User: The target is a DUF4829 domain-containing protein from Flavobacterium: MNAIQIIQKVKITLIVLFLTASYTNTRKKDNLITLKKFDQKHIKEEEKLSTTDSIKKSFLDTLNTKESPVQIILSKLSNTEYSDHKDIQLIYKNVSTKKIKAIKFEWYCENVFEKPASGRNFFIKGKSGGISNILLKPKETRSQVWEDFSTDADKIIKARVYFVMFSNGTKWELNK
The starting design is a 77-residue minibinder: SMRDFLRFMEKYEEIRERYLKGEISFQEMLEKLAEAVNHGDPDDAKDFLEFLKEQGVKNLEDLEKVLVAIRRRLASQ

The two are predicted to dock like this:
Amino acid sequence: MNAIQIIQKVKITLIVLFLTASYTNTRKKDNLITLKKFDQKHIKEEEKLSTTDSIKKSFLDTLNTKESPVQIILSKLSNTEYSDHKDIQLIYKNVSTKKIKAIKFEWYCENVFEKPASGRNFFIKGKSGGISNILLKPKETRSQVWEDFSTDADKIIKARVYFVMFSNGTKWELNK
Amino acid sequence: SMRDFLRFMEKYEEIRERYLKGEISFQEMLEKLAEAVNHGDPDDAKDFLEFLKEQGVKNLEDLEKVLVAIRRRLASQ
């Protein structure tokens, strides 16, 4: 571990300690009551953060994907090199007659406990996404890998295309 | 991941200081924070702003409670 990595680890540790110290910097009775109220409110706020059921339902609704100019042929999880983290491979085809210059994908995954898996976004569980900016000719099939998108994904529930930009400047969007 | 959240929190502290100094508005603060969550998909920022709206975030106190709740959820994994 070089000096830059050590400095970065110390910096991250100090930020975490600072957040904790903000709530332990006082020893007054008033602060103890405030901390108890804060914990009770945070339990409520944590419950409000759970929007995963509606996100999963959206992915299982097949009506949203049937007219996409890009069809996903295969979706596959694999391990990131030198890690237990997960990569996702999509094989997909331009089933339209137009050249495509950009594609946006999204996917919903669960872990081994059948709970929403981690993704790139720390604030949303289950859903992750990726983009392609490489020209895809009519009827062309392509494979692409998005590395290290999850620490614990075990199963792809569904992967879908939600945005396509054609080379002529027109677009297709999933009707969500 | 907790790693991504901690990186975000570094940016949060910087942007929060600018808000407290009056250099930016609360809405400008939220927009700068949304840029900090982007991982190469421009919709990450949009998703973050929609998430904060769903949580009812209207001020700094609301925002910090949500961030603590996220930290606790990540730590429980």
């Amino acid at each position: 571990m070089n000096a830059i990595q050590i400095i970065q680890k110390v910096k991250i540790t100090l930020i975490v300690l600072f957040l904790t110290a903000s709530y332990t910097n006082t020893r007054k009775k008033d602060n103890l009551i405030t901390l108890k109220k804060f914990d009770q409110k945070h339990i409520k706020e944590e419950e409000k953060l759970s929007t995963t059921d509606s996100i999963k339902k959206s992915f299982l609704d097949t009506l949203n994907t049937k007219e996409s100019p890009v069809q996903i042929i295969l979706s596959k999880l694999s391990n990131t090199e030198y890690s237990d983290h997960k990569d996702i491979q999509l094989i997909y085809k331009n089933v339209s007659t137009k050249k495509i210059k950009a594609i946006k994908f999204e996917w919903y995954c669960e872990n081994v406990f059948e709970k929403p898996a981690s993704g790139r976004n720390f604030f949303i569980k289950g859903k992750s996404g990726g983009i392609s900016n490489i020209l895809l000719k009519p009827k062309e099939t392509r494979s692409q890998v998005w590395e290290d998108f999850s620490t614990d994904a075990d199963k792809i529930i569904k992967a879908r295309v939600y945005f396509v930009m054609f080379s002529n400047g027109t677009k297709w969007e999933l009707n969500k | 991941s907790m790693r991504d959240f901690l990186r975000f929190m570094e940016k949060y502290e910087e942007i929060r200081e600018r808000y407290l100094k009056g250099e930016i508005s609360f809405q400008e603060m939220l927009e700068k924070l949304a840029e900090a969550v982007n991982h190469g998909d421009p919709d990450d920022a949009k998703d973050f702003l929609e998430f904060l709206k769903e949580q009812g975030v209207k001020n700094l106190e609301d925002l910090e409670k949500v961030l603590v709740a996220i930290r606790r959820r990540l730590a429980s994994q």
How does it sit?

Model: Every structure and binding outcome here is computed, and none is measured. Binder F5, F8, V37, F48, F51 and I70 gather around target F122 and F123, while F51, A69 and I70 cover target L49. Binder D43, D47 and R72 form salt bridges with target K104, K127 and D39, respectively. Each trial is compared with the parent, the best design so far.

User: The first trial changes F to Q at position 5, E to D at position 10 and F to A at position 48. Both phenylalanines touch target F122, F48 also meets F123, and E10 has no steady contact. Is this a stronger binder than the parent, or a weaker one?

Model: A far weaker one, by prediction. The variant has no reliable placement on the target. Removing two aromatic rings probably strips the hydrophobic patch, though no substitution is isolated.

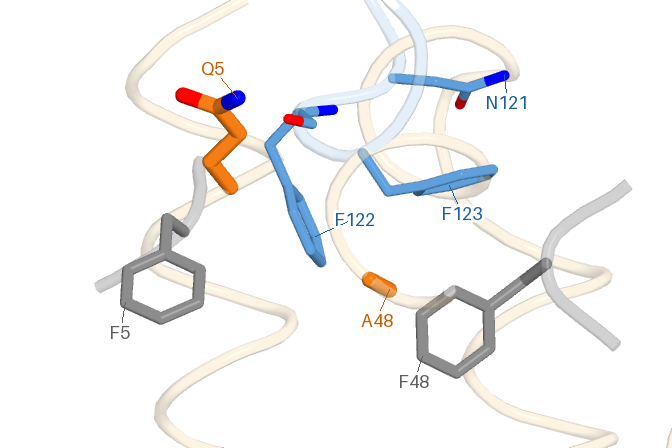
F to A at position 48 and F to Q at position 5, overlaid on the parent's pose, with old side chains gray, new ones orange and target N121, F122 and F123 blue. Only one of the repeated predictions is pictured each time, with dashes for its possible hydrogen bonds; the text goes by what most predictions agree on, which may be fewer bonds.

User: Binder A69, in helix 4, touches target L49. Does A to L at position 69 hurt or help?

Model: It is predicted to help, and this becomes the parent. Leucine keeps target L49 and reaches E47, plausibly filling space that alanine leaves open. The binder also shifts, bringing S1, D4 and D41 against target G119, R120 and S128, respectively.

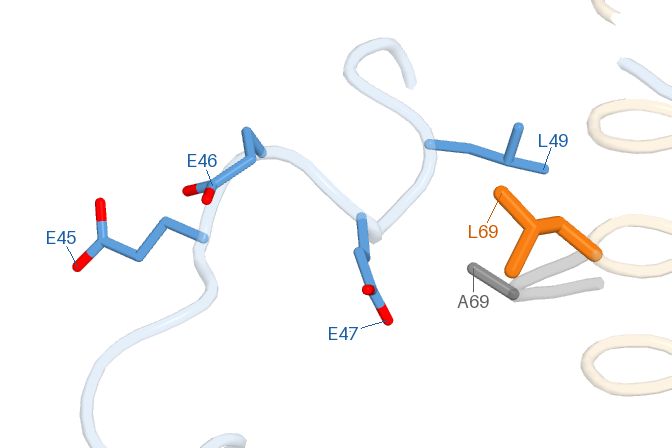
A to L at position 69, with target E45, E46, E47 and L49.

User: Binder V37, in helix 2, rests against target F122 and F123. Would V to T at position 37 improve our hit?

Model: No, a predicted setback. Threonine touches both rings in a shifted pose. It resembles valine in shape, but its hydroxyl probably suits this nonpolar spot poorly.

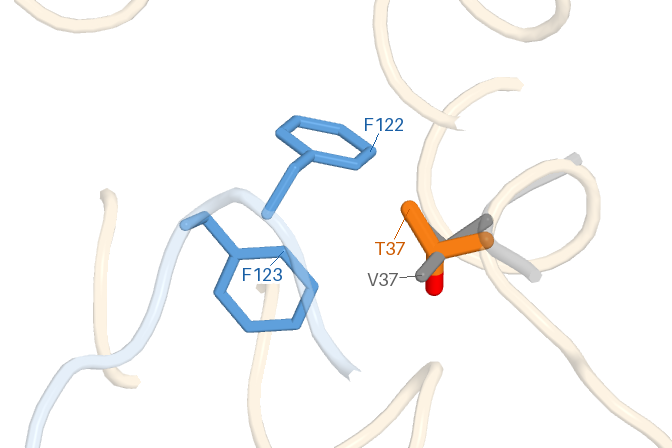
V to T at position 37, with target F122 and F123.

User: Before I order V to M at position 37, against those same rings, does it hurt binding?

Model: Yes, predicted binding suffers badly. Methionine also meets both rings, but the binder moves and its P42 leaves target G129. Together, the two trials suggest this site needs something both compact and nonpolar.

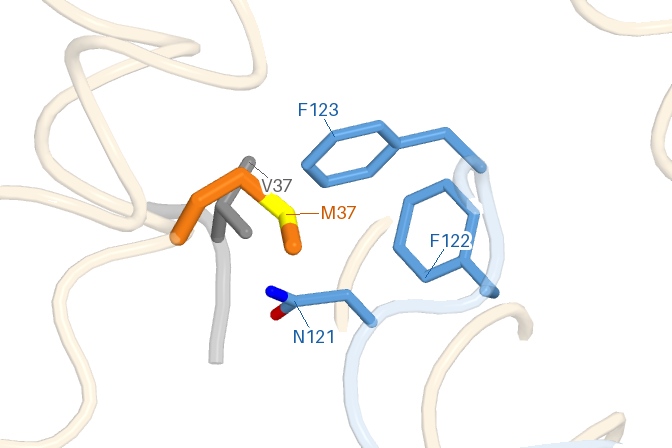
V to M at position 37, with target N121, F122 and F123.

User: Take F to M at position 48, L to A at position 60 and V to T at position 68. The old residues touch target F123, I12 and L19, respectively. Stronger or weaker?

Model: Far weaker in the prediction, with no dependable pose. All three reduce hydrophobic surface, which may undermine the interface or the fold, but their effects cannot be separated.

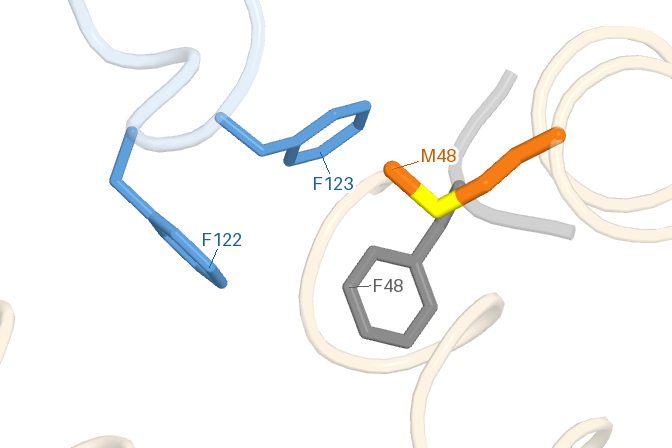
F to M at position 48, overlaid on the parent's pose, with target F122 and F123.

User: Binder L69 contacts target E47 and L49. Say whether L to V at position 69 hurts or helps.

Model: It hurts predicted binding greatly. The pose shifts and valine reaches only target L49. Alanine has that limitation too, so valine's branching near the backbone, which helices disfavor, may add to the cost.

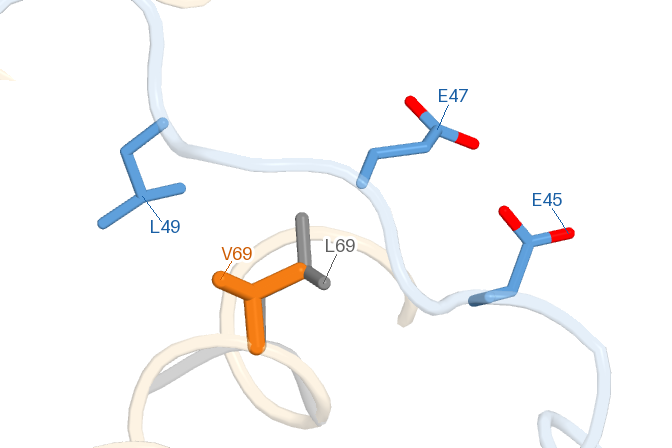
L to V at position 69, with target E45, E47 and L49.

User: Consider E to D at position 17, L to S at position 20 and E to A at position 54. Binder E17 and L20 lack steady contacts, and E54 grazes target S50 and T51. An improvement?

Model: No, a large computed setback. The binder shifts, and none of the new residues holds a target contact. The contacts leave this unexplained, though aspartate and serine might destabilize helix 1.

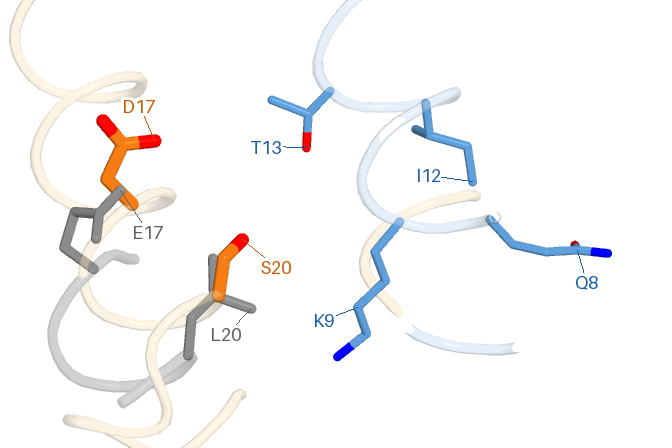
L to S at position 20 and E to D at position 17, with target Q8, K9, I12 and T13.

User: Binder R16, in helix 1, brushes target I12, T13 and V16. Before I order R to S at position 16, does it hurt?

Model: Yes, binding is expected to suffer. Serine settles against target I12, and helix 1 gains contacts with target V16, T20 and Y23. That repositioning may cost more than it adds.

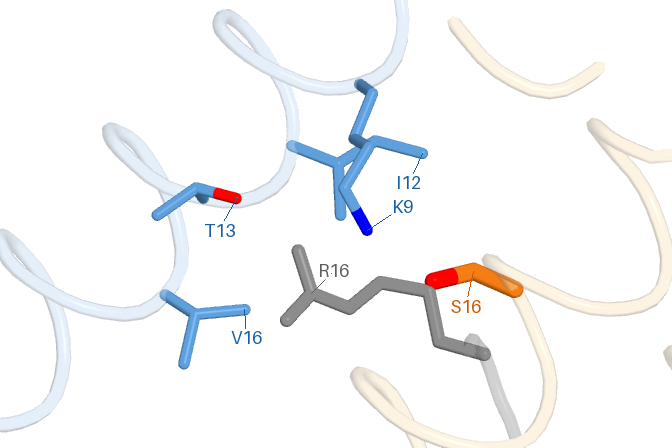
R to S at position 16, with target K9, I12, T13 and V16.

User: Binder E64, in helix 4, lies against target I15. Does E to Y at position 64 make a stronger binder or a weaker one?

Model: A weaker one, as modelled. The pose changes and tyrosine only skims target D39, so the bulky ring apparently finds no pocket.

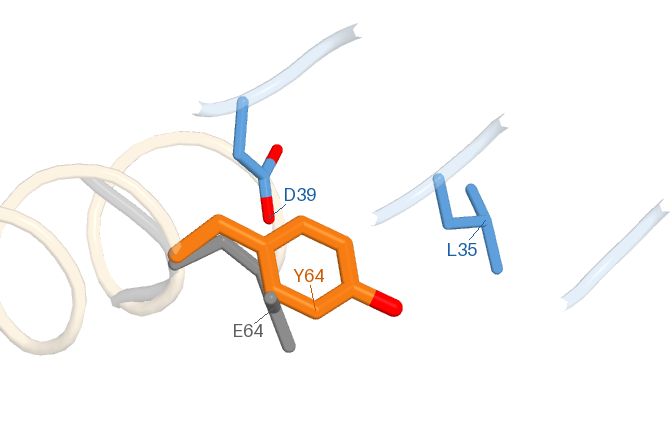
E to Y at position 64, with target L35 and D39.

User: Now S to F at position 1, D to Y at position 43 and L to W at position 60. Binder S1 shares a backbone hydrogen bond with target G119, D43 pairs with target K104 and Y162, and L60 touches target I12. Hurt or help?

Model: They hurt modelled binding severely. In a shifted pose, F1 lies along target G119 through F122, Y43 touches target Y162 and hydrogen-bonds to E173, and W60 has no steady partner. Losing the D43 salt bridge may contribute, although binder D41 takes over target K104.

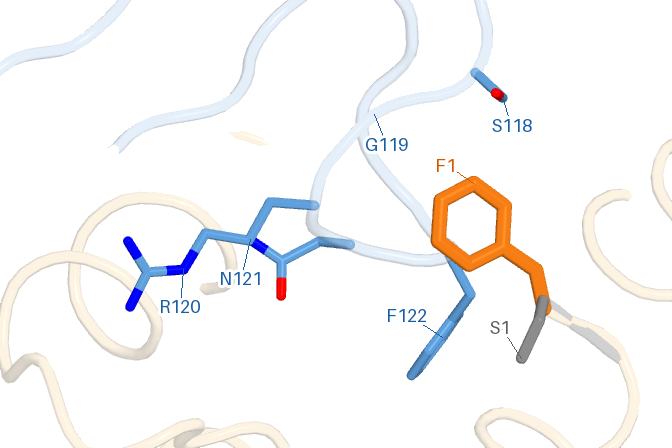
S to F at position 1, with target S118 through F122.

User: Would D to N at position 43 alone improve our hit? That loop aspartate has a salt bridge to target K104 and a hydrogen bond to Y162.

Model: No, a predicted setback. The binder shifts, and asparagine keeps the bond to target Y162 but loses K104. Since the size is nearly unchanged, the negative charge probably matters.

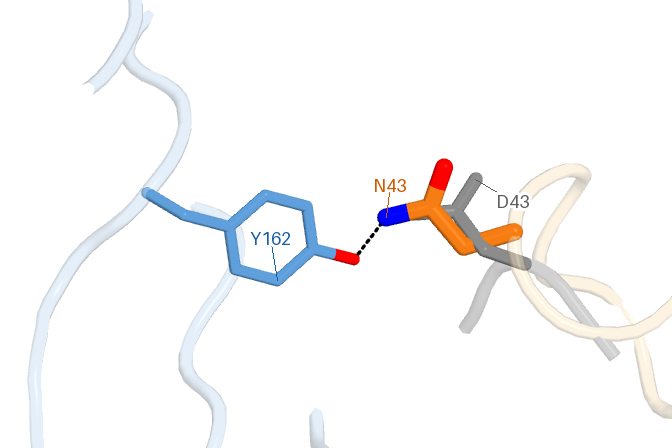
D to N at position 43, with target Y162.

User: Next are L to I at position 20, R to K at position 71 and R to Y at position 73. Binder L20 has no steady partner, R71 grazes target S22, and R73 touches target L49 and K125 and hydrogen-bonds to T52. Before I order this, does it hurt?

Model: Yes, computed binding suffers. I20 and K71 make no lasting contact, while Y73 keeps target K125 and bonds to the P116 backbone. The binder shifts, pulling P42 off target G129 and G130. Losing the R73 contacts may matter, but that substitution is not isolated.

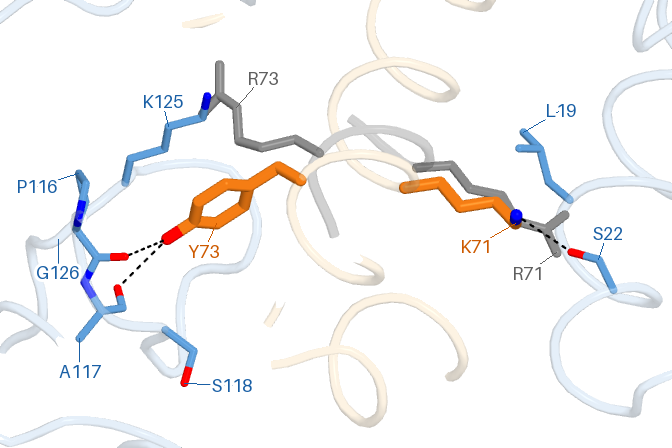
R to Y at position 73 and R to K at position 71, with target S22, P116 and K125.

User: Binder F8, in helix 1, sits against target F122. Is I, from F to I at position 8, a route to stronger or weaker binding?

Model: Much weaker, by prediction. Isoleucine still touches target F122 in an altered pose, but probably cannot reproduce the fit between two aromatic rings.

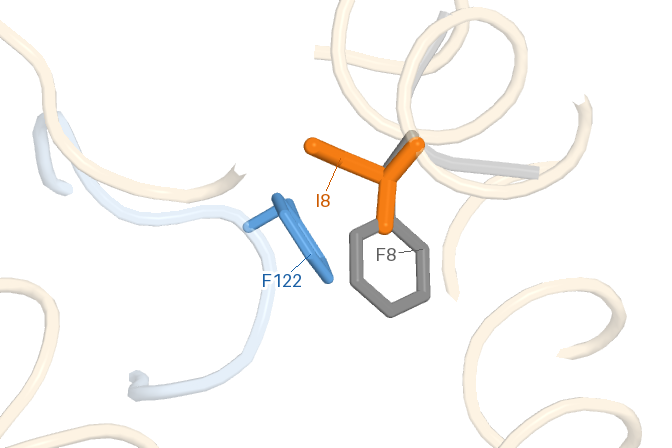
F to I at position 8, with target F122.

User: At that same contact with target F122, does F to M at position 8 hurt or help?

Model: It hurts predicted binding, though less than isoleucine. The pose shifts and methionine retains target F122. Its flexible chain may mimic the ring better, without fully replacing it.

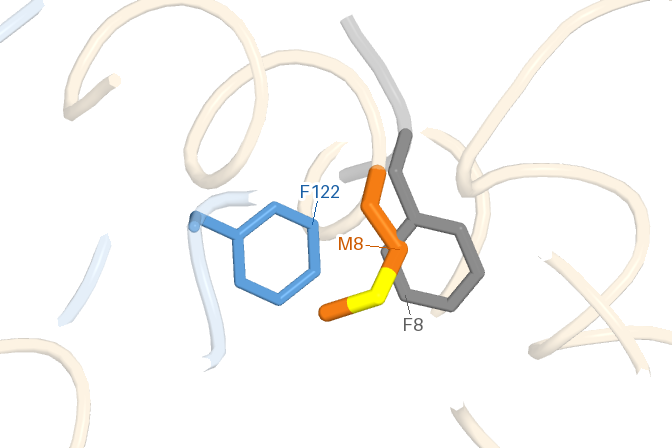
F to M at position 8, with target F122.

User: Try D to Y at position 4, R to L at position 73 and Q to E at position 77. Binder D4 touches target R120, R73 engages target L49, T52 and K125, and Q77 brushes target P116 and K125. Would that improve on the parent?

Model: No, a major predicted setback, with no convincing pose. Both variants that replace R73 fare worse, which hints that its long polar side chain is useful, but each carries other substitutions.

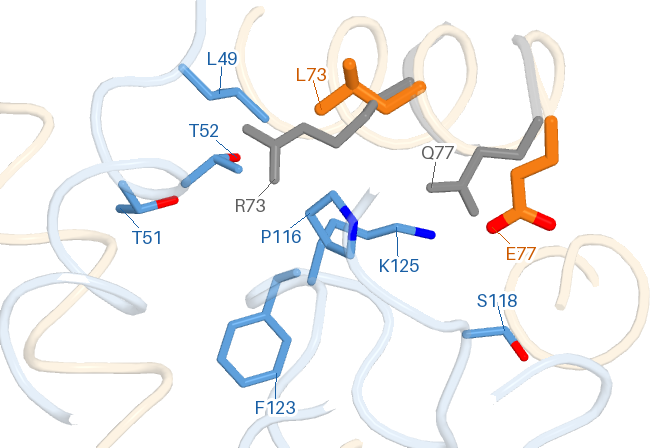
R to L at position 73 and Q to E at position 77, overlaid on the parent's pose, with target L49, T52, P116 and K125.

User: Consider S to R at position 1, H to T at position 39 and I to L at position 70. In the parent, S1 bonds to the target G119 backbone, H39 has no steady contact, and I70 touches target F122. Before this goes on the order sheet, does it hurt?

Model: No, it is actually predicted to help, and all three join L69 in the new parent. R1 forms a salt bridge with target D148, hydrogen-bonds to the D148 and R120 backbones, and touches T151. T39 meets target R120, N121 and F122, while L70 spans target L49, F122 and F123. The added charge pair and broader packing may both contribute, so no single substitution gets the credit.

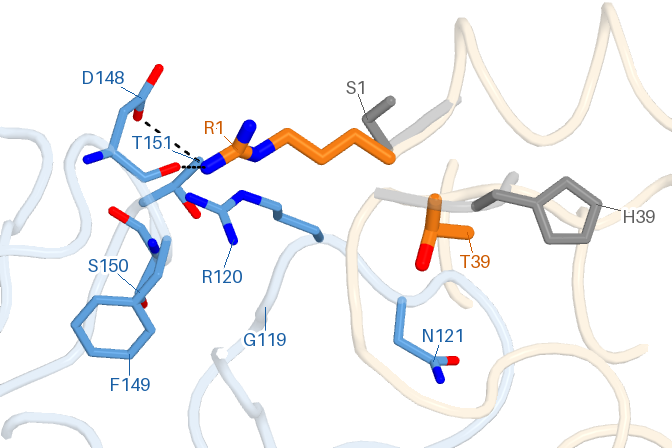
S to R at position 1 and H to T at position 39, with target R120, N121, D148 and T151.

User: Now E to M at position 10, P to G at position 42 and E to D at position 64. Binder E10 grazes target R27 and K28, P42 lies on target G129, G130 and I131, and E64 now touches target F38. Stronger or weaker?

Model: Weaker, as computed. M10 has no steady contact, D64 keeps target F38, and G42 only brushes target I131. Losing proline's ring may loosen the loop, where T39 and D43 also lose some packing, though the other substitutions could contribute.

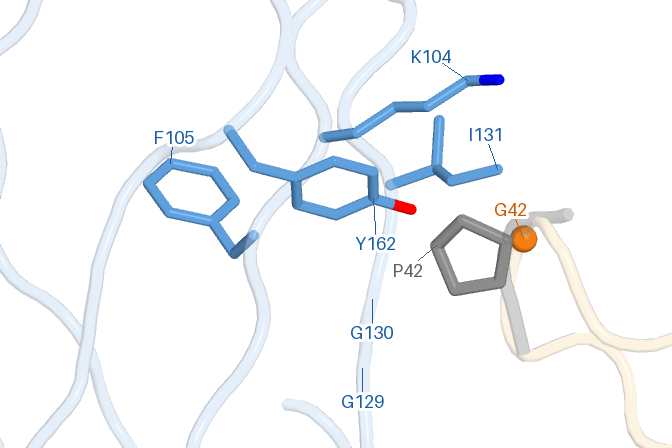
P to G at position 42, with target K104, G129, G130 and I131.

User: Which design is best overall?

Model: The one carrying A to L at position 69, S to R at position 1, H to T at position 39 and I to L at position 70, predicted to bind far better than the start: RMRDFLRFMEKYEEIRERYLKGEISFQEMLEKLAEAVNTGDPDDAKDFLEFLKEQGVKNLEDLEKVLVLLRRRLASQ

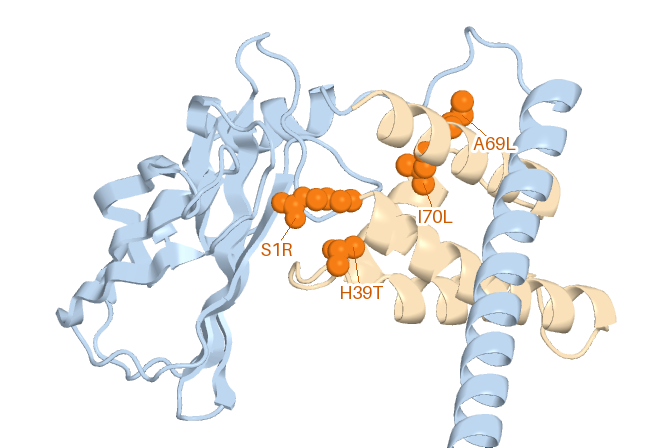
The final complex, with the target pale blue, the binder pale orange and side chains that differ from the start as orange spheres.

User: What does this target want from a binder?

Model: The predictions favor a close hydrophobic fit around target F122, F123 and L49. On the binder, that means an aromatic ring at 8, a compact nonpolar residue at 37 and leucine at 69. F5, F48 and L70 belong to this patch too, though their support comes from combined substitutions.

Around it, they favor complementary charges, most clearly binder D43 against target K104. The best design also pairs its R1, D47 and R72 with target D148, K127 and D39, and has T39, P42 and R73 in close contact. They argue against polar or longer residues at 37, short ones at 69, losing the ring at 8, neutralizing 43, and assuming that residues with little target contact are free to change.